The target is a GRF-type domain-containing protein from Solanaceae.

Target sequence: MSKNRCSSKRIYHCGEVANHFTSKILLNPGRRFYKCPKPENEGCGFWEWHDEEFPDAALIAVNNVRLKAANHEIKMLNVSLEVLKVERNGLTEKIELIEAMKNFEVKKTMELEDKVVKLK

Starting minibinder sequence: ESAIEKIKKLLKSYAKDIAELRKLIAKLMTLKPGSKEFEKTKKKIKKVNAKIGRKFEKMAEMIKEAMAQ

Co-folded model of the target and the binder:
């Protein structure tokens, strides 16, 4: 029968209680592990994580990168919308100018036609 | 489909409508005032510009909501 689920103490095939240490590895920051306390040339090579995998440091980092990218893309979409708004406003002004020019041409034509009628 | 992808699709459609508006304005400049084609082009410009306005308002709302997340 396995009794391994609740042991807070590890005994290894060299008969020593392992010292526990704190990881500085990027994917396991602060995660504790057991290691044989003897020098490497005298030890049995035992090594085992004390803590379960901290569930989320790498996942948190990936999500932060994704959030930053999404926020940047939303900002770029907003800039694009403003650029197109400015372009639309310019086109609206051009429509007004074209209509004013064409109305003036119509007025000049009507004045000339009236003048021709009066010369009979 | 994500909010960003929906906004991207609508922005492409909006840009296409602005390009169409530009073409119609260029056509209007070549037409004789009071002609049938001049008036037809004016009506089409009105329709396209109204569509552009609705798309702008929808996109602005969607971007505002996305920024609030």
């Amino acid at each position: 029968m396995s009794k391994n689920r609740c042991s807070s103490k590890r005994i290894y095939h060299c008969g020593e209680v392992a010292n526990h240490f704190t990881s500085k590895i990027l994917l396991n920051p602060g995660r504790r592990f057991y290691k044989c306390p003897k020098p490497e040339n005298e030890g049995c090579g035992f090594w085992e994580w004390h803590d379960e995998e901290f569930p989320d440091a790498a996942l948190i980092a990936v999500n932060n990168v994704r959030l930053k990218a999404a926020n940047h893309e939303i900002k770029m979409l907003n800039v694009s919308l403003e650029v197109l708004k400015v372009e639309r406003n310019g086109l609206t002004e051009k429509i007004e100018l074209i209509e004013a020019m064409k109305n003036f041409e119509v007025k000049k034509t009507m004045e000339l036609e009236d003048k021709v009628v009066k010369l009979k | 489909e994500s909010a960003i992808e929906k906004i991207k699709k609508l922005l492409k459609s909006y840009a296409k409508d602005i390009a169409e508006l530009r073409k119609l304005i260029a056509k209007l400049m070549t037409l004789k005032p009071g002609s049938k084609e001049f008036e037809k082009t004016k009506k089409k410009i009105k329709k396209v510009n109204a569509k552009i306005g609705r798309k702008f308002e929808k996109m602005a709302e969607m971007i505002k909501e996305a920024m609030a997340q």

All structures and binding changes described here are computed predictions, not laboratory measurements.

## Round 1: positions 4 and 29

For the binder variant with p.Ile4His and p.Met29Ile, binding to the target probably deteriorates. In helix 1, Ile4 lies against target Ala70, Glu73 and Ile74; histidine hydrogen-bonds to Glu73 but loses Ala70. Binder Ile29 still meets target Ile98 and adds a backbone hydrogen bond to target Lys102. Lost nonpolar contact may outweigh the new bonds, but neither substitution is isolated.

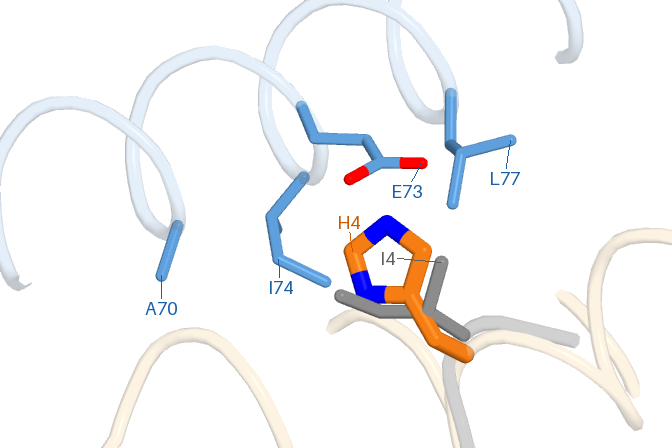
p.Ile4His beside target Ala70, Glu73, Ile74 and Leu77, with the old side chain gray, the new one orange and target residues blue. In every panel, a dashed line is a polar contact in that particular model; only those that persist from model to model count as bonds in the text.

## Round 2: positions 49 and 66

There is reason to expect that p.Asn49Asp with p.Ala66Ile makes binding weaker. In helix 2, Asp49 replaces a hydrogen bond to target Arg88 with a salt bridge, while residue 66 stays against target Ile74. Binder Ile4 and Lys8 lose target Ile74 and Leu77 respectively, which may explain the decline.

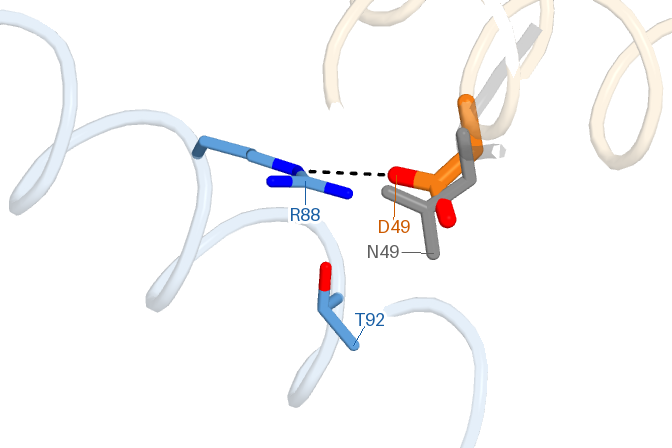
p.Asn49Asp beside target Arg88 and Thr92.

## Round 3: position 4

Here p.Ile4Lys is examined, and predicted binding is diminished by it. Lysine forms a salt bridge with target Glu73 but gives up Ala70 and Ile74. As with histidine, a polar interaction seems a poor exchange for covering this hydrophobic patch. The starting sequence remains the best design so far.

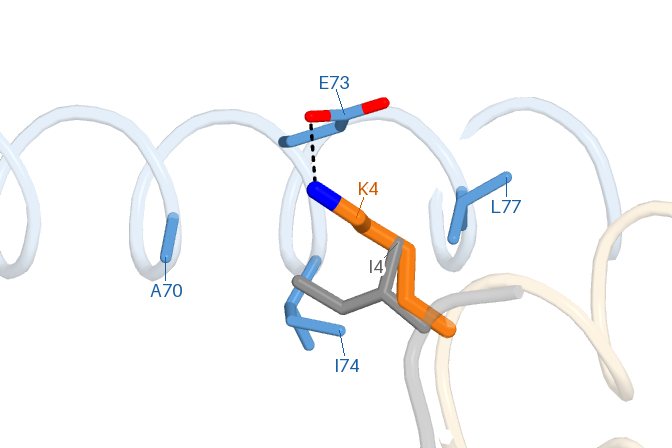
p.Ile4Lys beside target Ala70, Glu73, Ile74 and Leu77.

## Round 4: position 7

Next to the best design so far, the p.Ile7Met variant is predicted to bind better. Both side chains reach target Leu77 from helix 1, but binder Leu11, Ala15 and Met59 now gain contacts with target Ser80, Leu84 and Leu77 respectively, while binder Lys8 loses some packing. Flexible, unbranched methionine may let the helices settle together. The substitution is carried forward.

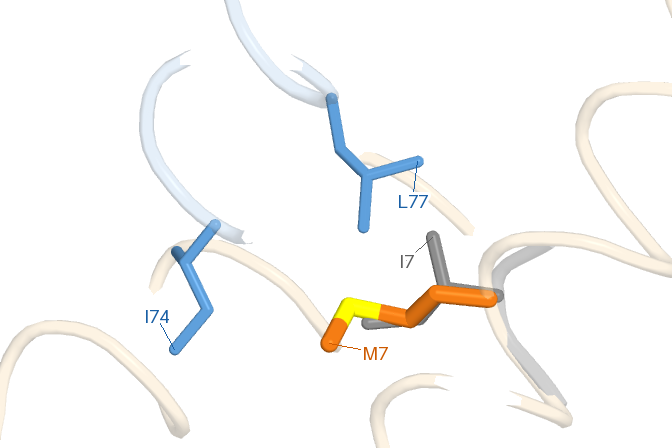
p.Ile7Met beside target Ile74 and Leu77.

## Round 5: positions 11 and 67

With p.Leu11Ile and p.Met67Glu, modelled recognition of the target is poorer than in the best design so far. Binder Ile11 adds target Leu77 to its contacts, and Glu67, late in helix 2, hydrogen-bonds to target Asn78 where methionine rested against it. A charge beside target Ile74 may be costly, though the contacts show no clear cause.

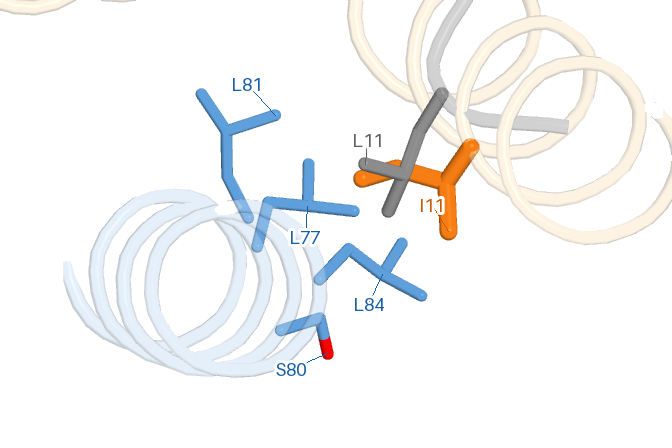
p.Leu11Ile beside target Leu77, Ser80, Leu81 and Leu84.

## Round 6: position 18

After p.Ile18Asp, the binder is expected to hold the target far more loosely than the best design so far does. Ile18, midway along helix 1, sits against target Leu84 and Glu87. The variant cannot be placed reliably, but aspartate would plausibly remove hydrophobic cover and repel that glutamate.

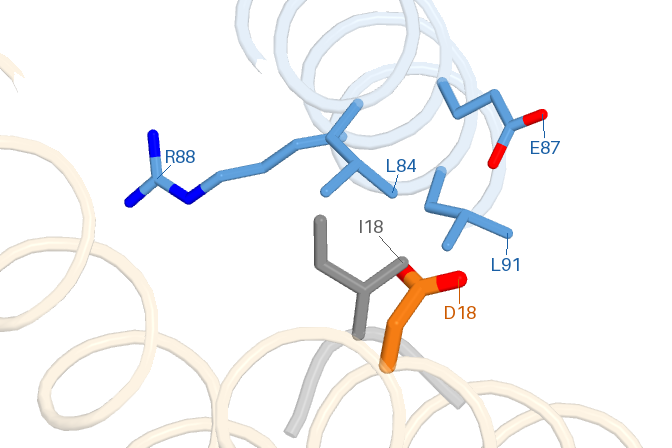
p.Ile18Asp beside target Leu84, Glu87, Arg88 and Leu91.

## Round 7: positions 8 and 31

For the variant with p.Lys8Glu and p.Leu31Gln, binding probably deteriorates sharply. Beforehand, binder Lys8 forms a salt bridge with target Glu73, and Leu31 in the binder's loop makes a backbone hydrogen bond to target Lys102. The variant's binding geometry is uncertain. Repulsion at target Glu73 is a likely contributor, although the loop substitution may also matter.

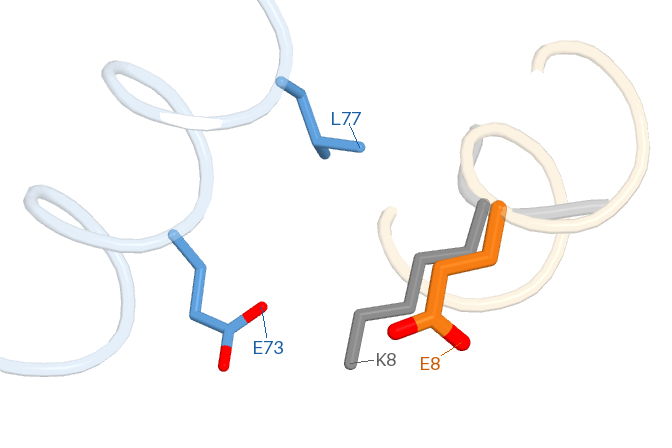
p.Lys8Glu beside target Glu73 and Leu77, with the variant laid onto the earlier design's pose.

## Round 8: positions 7 and 45

There is reason to expect that p.Met7Phe with p.Ile45Lys makes binding much weaker. Binder Met7 rests on target Leu77, while Ile45 in helix 2 only grazes target Ile95. No dependable arrangement emerges for the variant. A rigid ring might crowd the interface, or lysine might put charge into nonpolar surroundings.

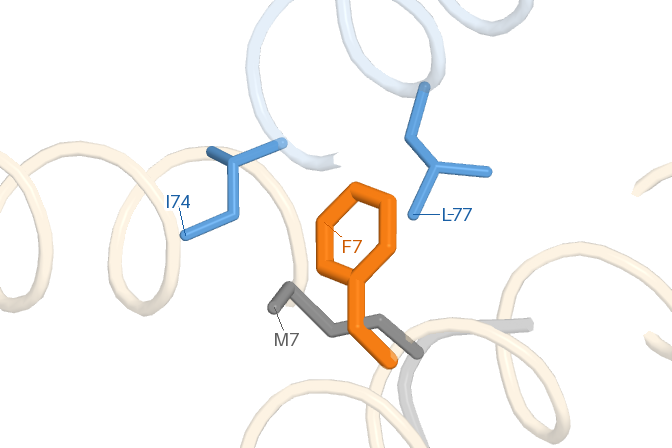
p.Met7Phe beside target Ile74 and Leu77.

## Round 9: positions 42 and 56

Next to the best design so far, the variant with p.Lys42Leu and p.Phe56Gln is predicted to bind better. In helix 2, Leu42 lies against target Glu99, which lysine hardly reached. Binder Gln56 gives up phenylalanine's contact with target Leu81, keeps Lys85 and hydrogen-bonds to Arg88. Either the added packing or a polar partner for this basic stretch could be responsible. Both substitutions are kept.

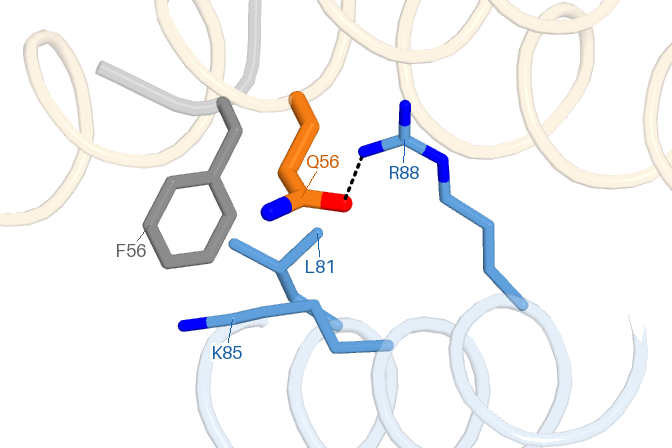
p.Phe56Gln beside target Leu81, Lys85 and Arg88.

## Round 10: positions 42 and 53

With p.Leu42Ala and p.Gly53Ala, computed recognition is poorer than in the best design so far. Binder Ala42 scarcely reaches target Glu99, which also loses its salt bridge to binder Lys46. Binder Ala53, like glycine, only brushes target Arg88. This suggests a role for bulk at position 42, without isolating it.

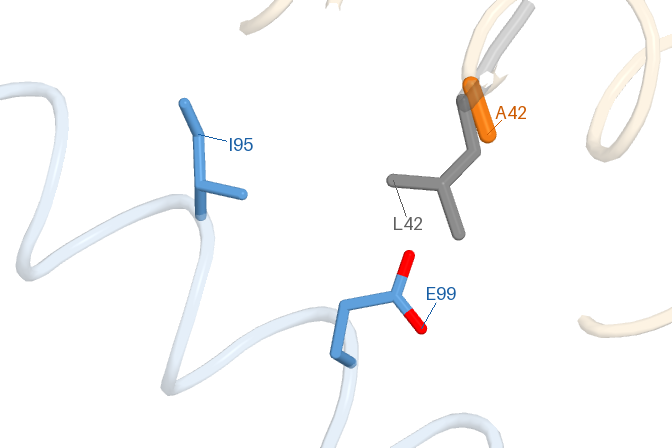
p.Leu42Ala beside target Ile95 and Glu99.

## Round 11: position 4

After p.Ile4Leu, the binder is expected to hold on about as tightly as the best design so far does. Leucine keeps target Glu73 but loses Ala70 and Ile74, as lysine did. Nonpolar character may therefore matter more here than those particular contacts. The binder retains Ile4.

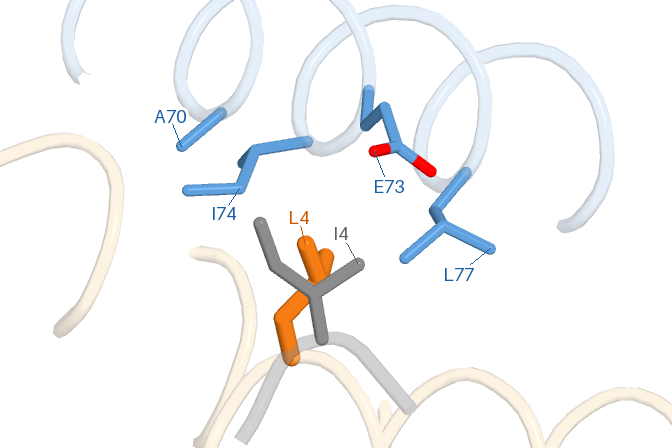
p.Ile4Leu beside target Ala70, Glu73, Ile74 and Leu77.

## Round 12: positions 14 and 45

For the variant with p.Tyr14Ile and p.Ile45Ala, binding probably improves. In helix 1, Ile14 keeps target Leu84 but loses Leu81, and binder Ala45 largely withdraws from target Ile95. Meanwhile, binder Ile18, Arg22 and Asn49 gain packing against target Leu84, Glu87 and Ile95 respectively, although binder Gln56 loses its bond to target Arg88. Smaller side chains may let their neighbours fit more closely. Both substitutions are carried forward.

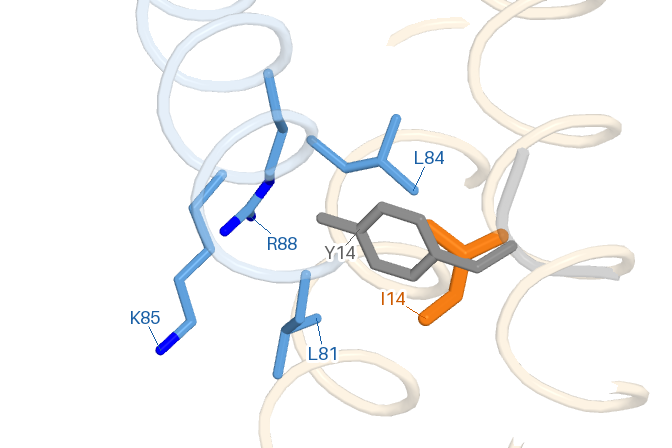
p.Tyr14Ile beside target Leu81, Leu84, Lys85 and Arg88.

## Round 13: positions 53 and 59

There is reason to expect that p.Gly53Tyr with p.Met59Tyr makes binding weaker. In helix 2, Tyr53 meets target Arg88, while Tyr59 keeps target Leu77 and Leu81 and hydrogen-bonds to the Leu77 backbone. However, binder Asn49 and Gln56 lose hydrogen bonding, and binder Ala66 leaves target Ile74. The bulky rings may displace the helix.

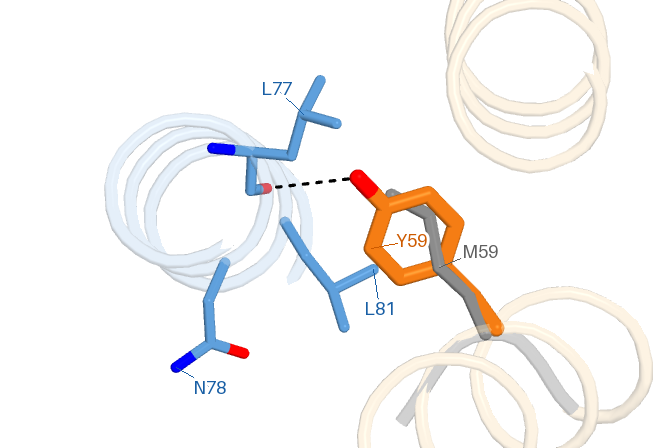
p.Met59Tyr beside target Leu77, Asn78 and Leu81.

## Round 14: position 4

Here p.Ile4Pro is examined, and predicted binding is essentially unaffected. Proline keeps target Ile74 but loses Ala70 and Glu73, while binder Met7 now also reaches target Ile74. Proline is nonpolar and often tolerated in a helix's first turn, which may explain the result. It is not adopted.

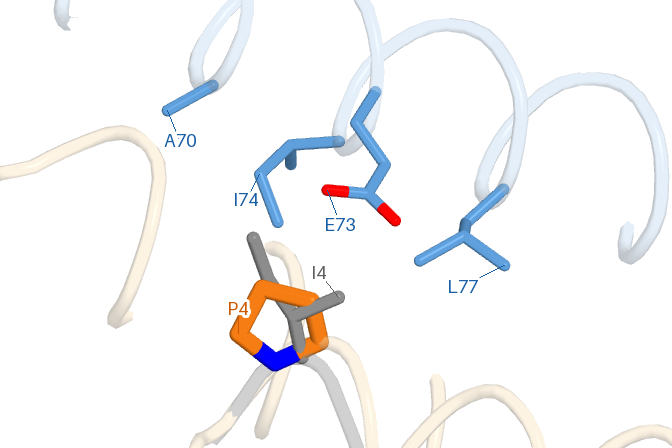
p.Ile4Pro beside target Ala70, Glu73, Ile74 and Leu77.

## Round 15: positions 11 and 53

Next to the best design so far, the variant with p.Leu11Lys and p.Gly53Ala is predicted to bind about equally well. Binder Lys11 loses target Leu84 but hydrogen-bonds to Ser80, perhaps an even trade. Binder Ala53 again only skims target Arg88. Neither substitution is kept.

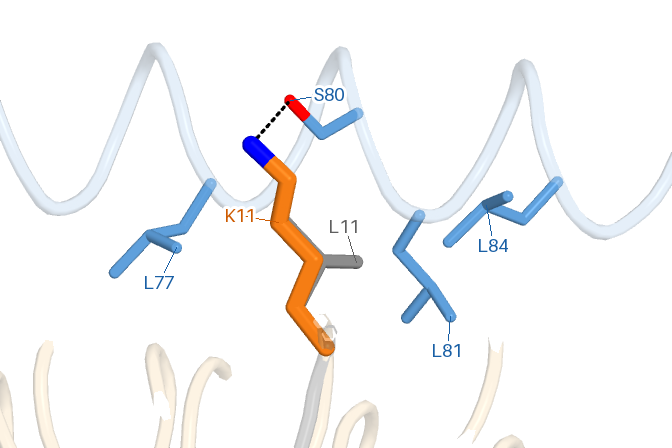
p.Leu11Lys beside target Leu77, Ser80, Leu81 and Leu84.

## Round 16: positions 11 and 33

With p.Leu11Met and p.Pro33Lys, modelled recognition roughly equals that of the best design so far. Binder Met11 adds target Leu77 and Leu81 to its contacts, and Lys33 in the loop adds target Met101. The contacts do not explain why this broader coverage brings no gain, and neither substitution is kept.

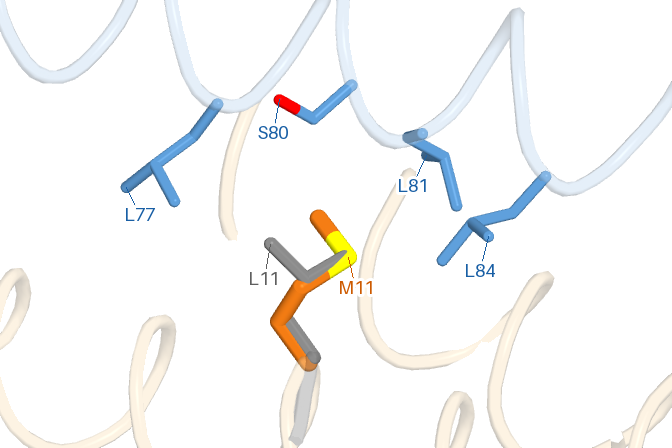
p.Leu11Met beside target Leu77, Ser80, Leu81 and Leu84.

## Overall ranking

The round 12 design ranks highest and is predicted to bind far better than the start, with a confidently modelled interface. It carries p.Ile7Met, p.Tyr14Ile, p.Lys42Leu, p.Ile45Ala and p.Phe56Gln.

Final sequence: ESAIEKMKKLLKSIAKDIAELRKLIAKLMTLKPGSKEFEKTLKKAKKVNAKIGRKQEKMAEMIKEAMAQ

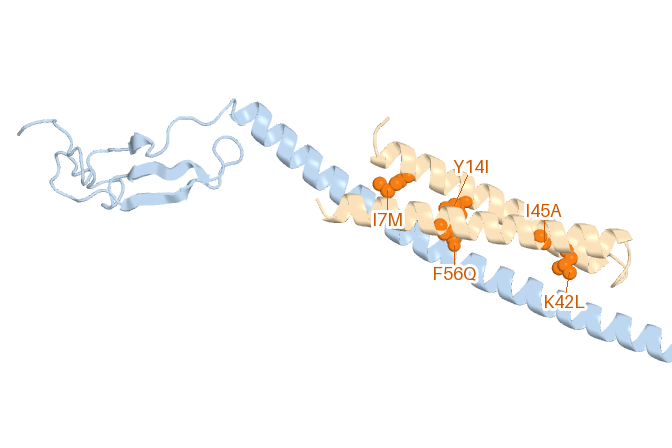
The final complex, with the target pale blue, the binder pale orange and side chains that differ from the start as orange spheres.

## What the predictions favor

The predictions favor aliphatic side chains along the target's helical stripe of Ile74, Leu77, Leu81, Leu84, Leu91, Ile95 and Ile98. On the binder, this means a nonpolar residue at 4, methionine at 7 and a hydrophobic residue such as isoleucine at 18. Binder Leu21, Ile25 and Leu28, which are never varied, extend that surface, and Met59 and Met67 contribute from helix 2. Position 11 appears more permissive.

Around this core, the favored design pairs binder Lys8, Arg22, Glu39 and Lys46 with the oppositely charged target Glu73, Glu87, Lys102 and Glu99, and binder Asn49 hydrogen-bonds to target Arg88 and Thr92. Binder Leu42 with Gln56, and Ile14 with Ala45, are supported only as pairs.

The predictions argue against aspartate at binder position 18 and lysine at 4. Less directly, combined substitutions caution against an acid at 8, charge at 45 or 67, and aromatic bulk at 7, 53 or 59. An added hydrogen bond or salt bridge is not in itself enough to improve predicted binding, particularly when hydrophobic packing is lost along with it.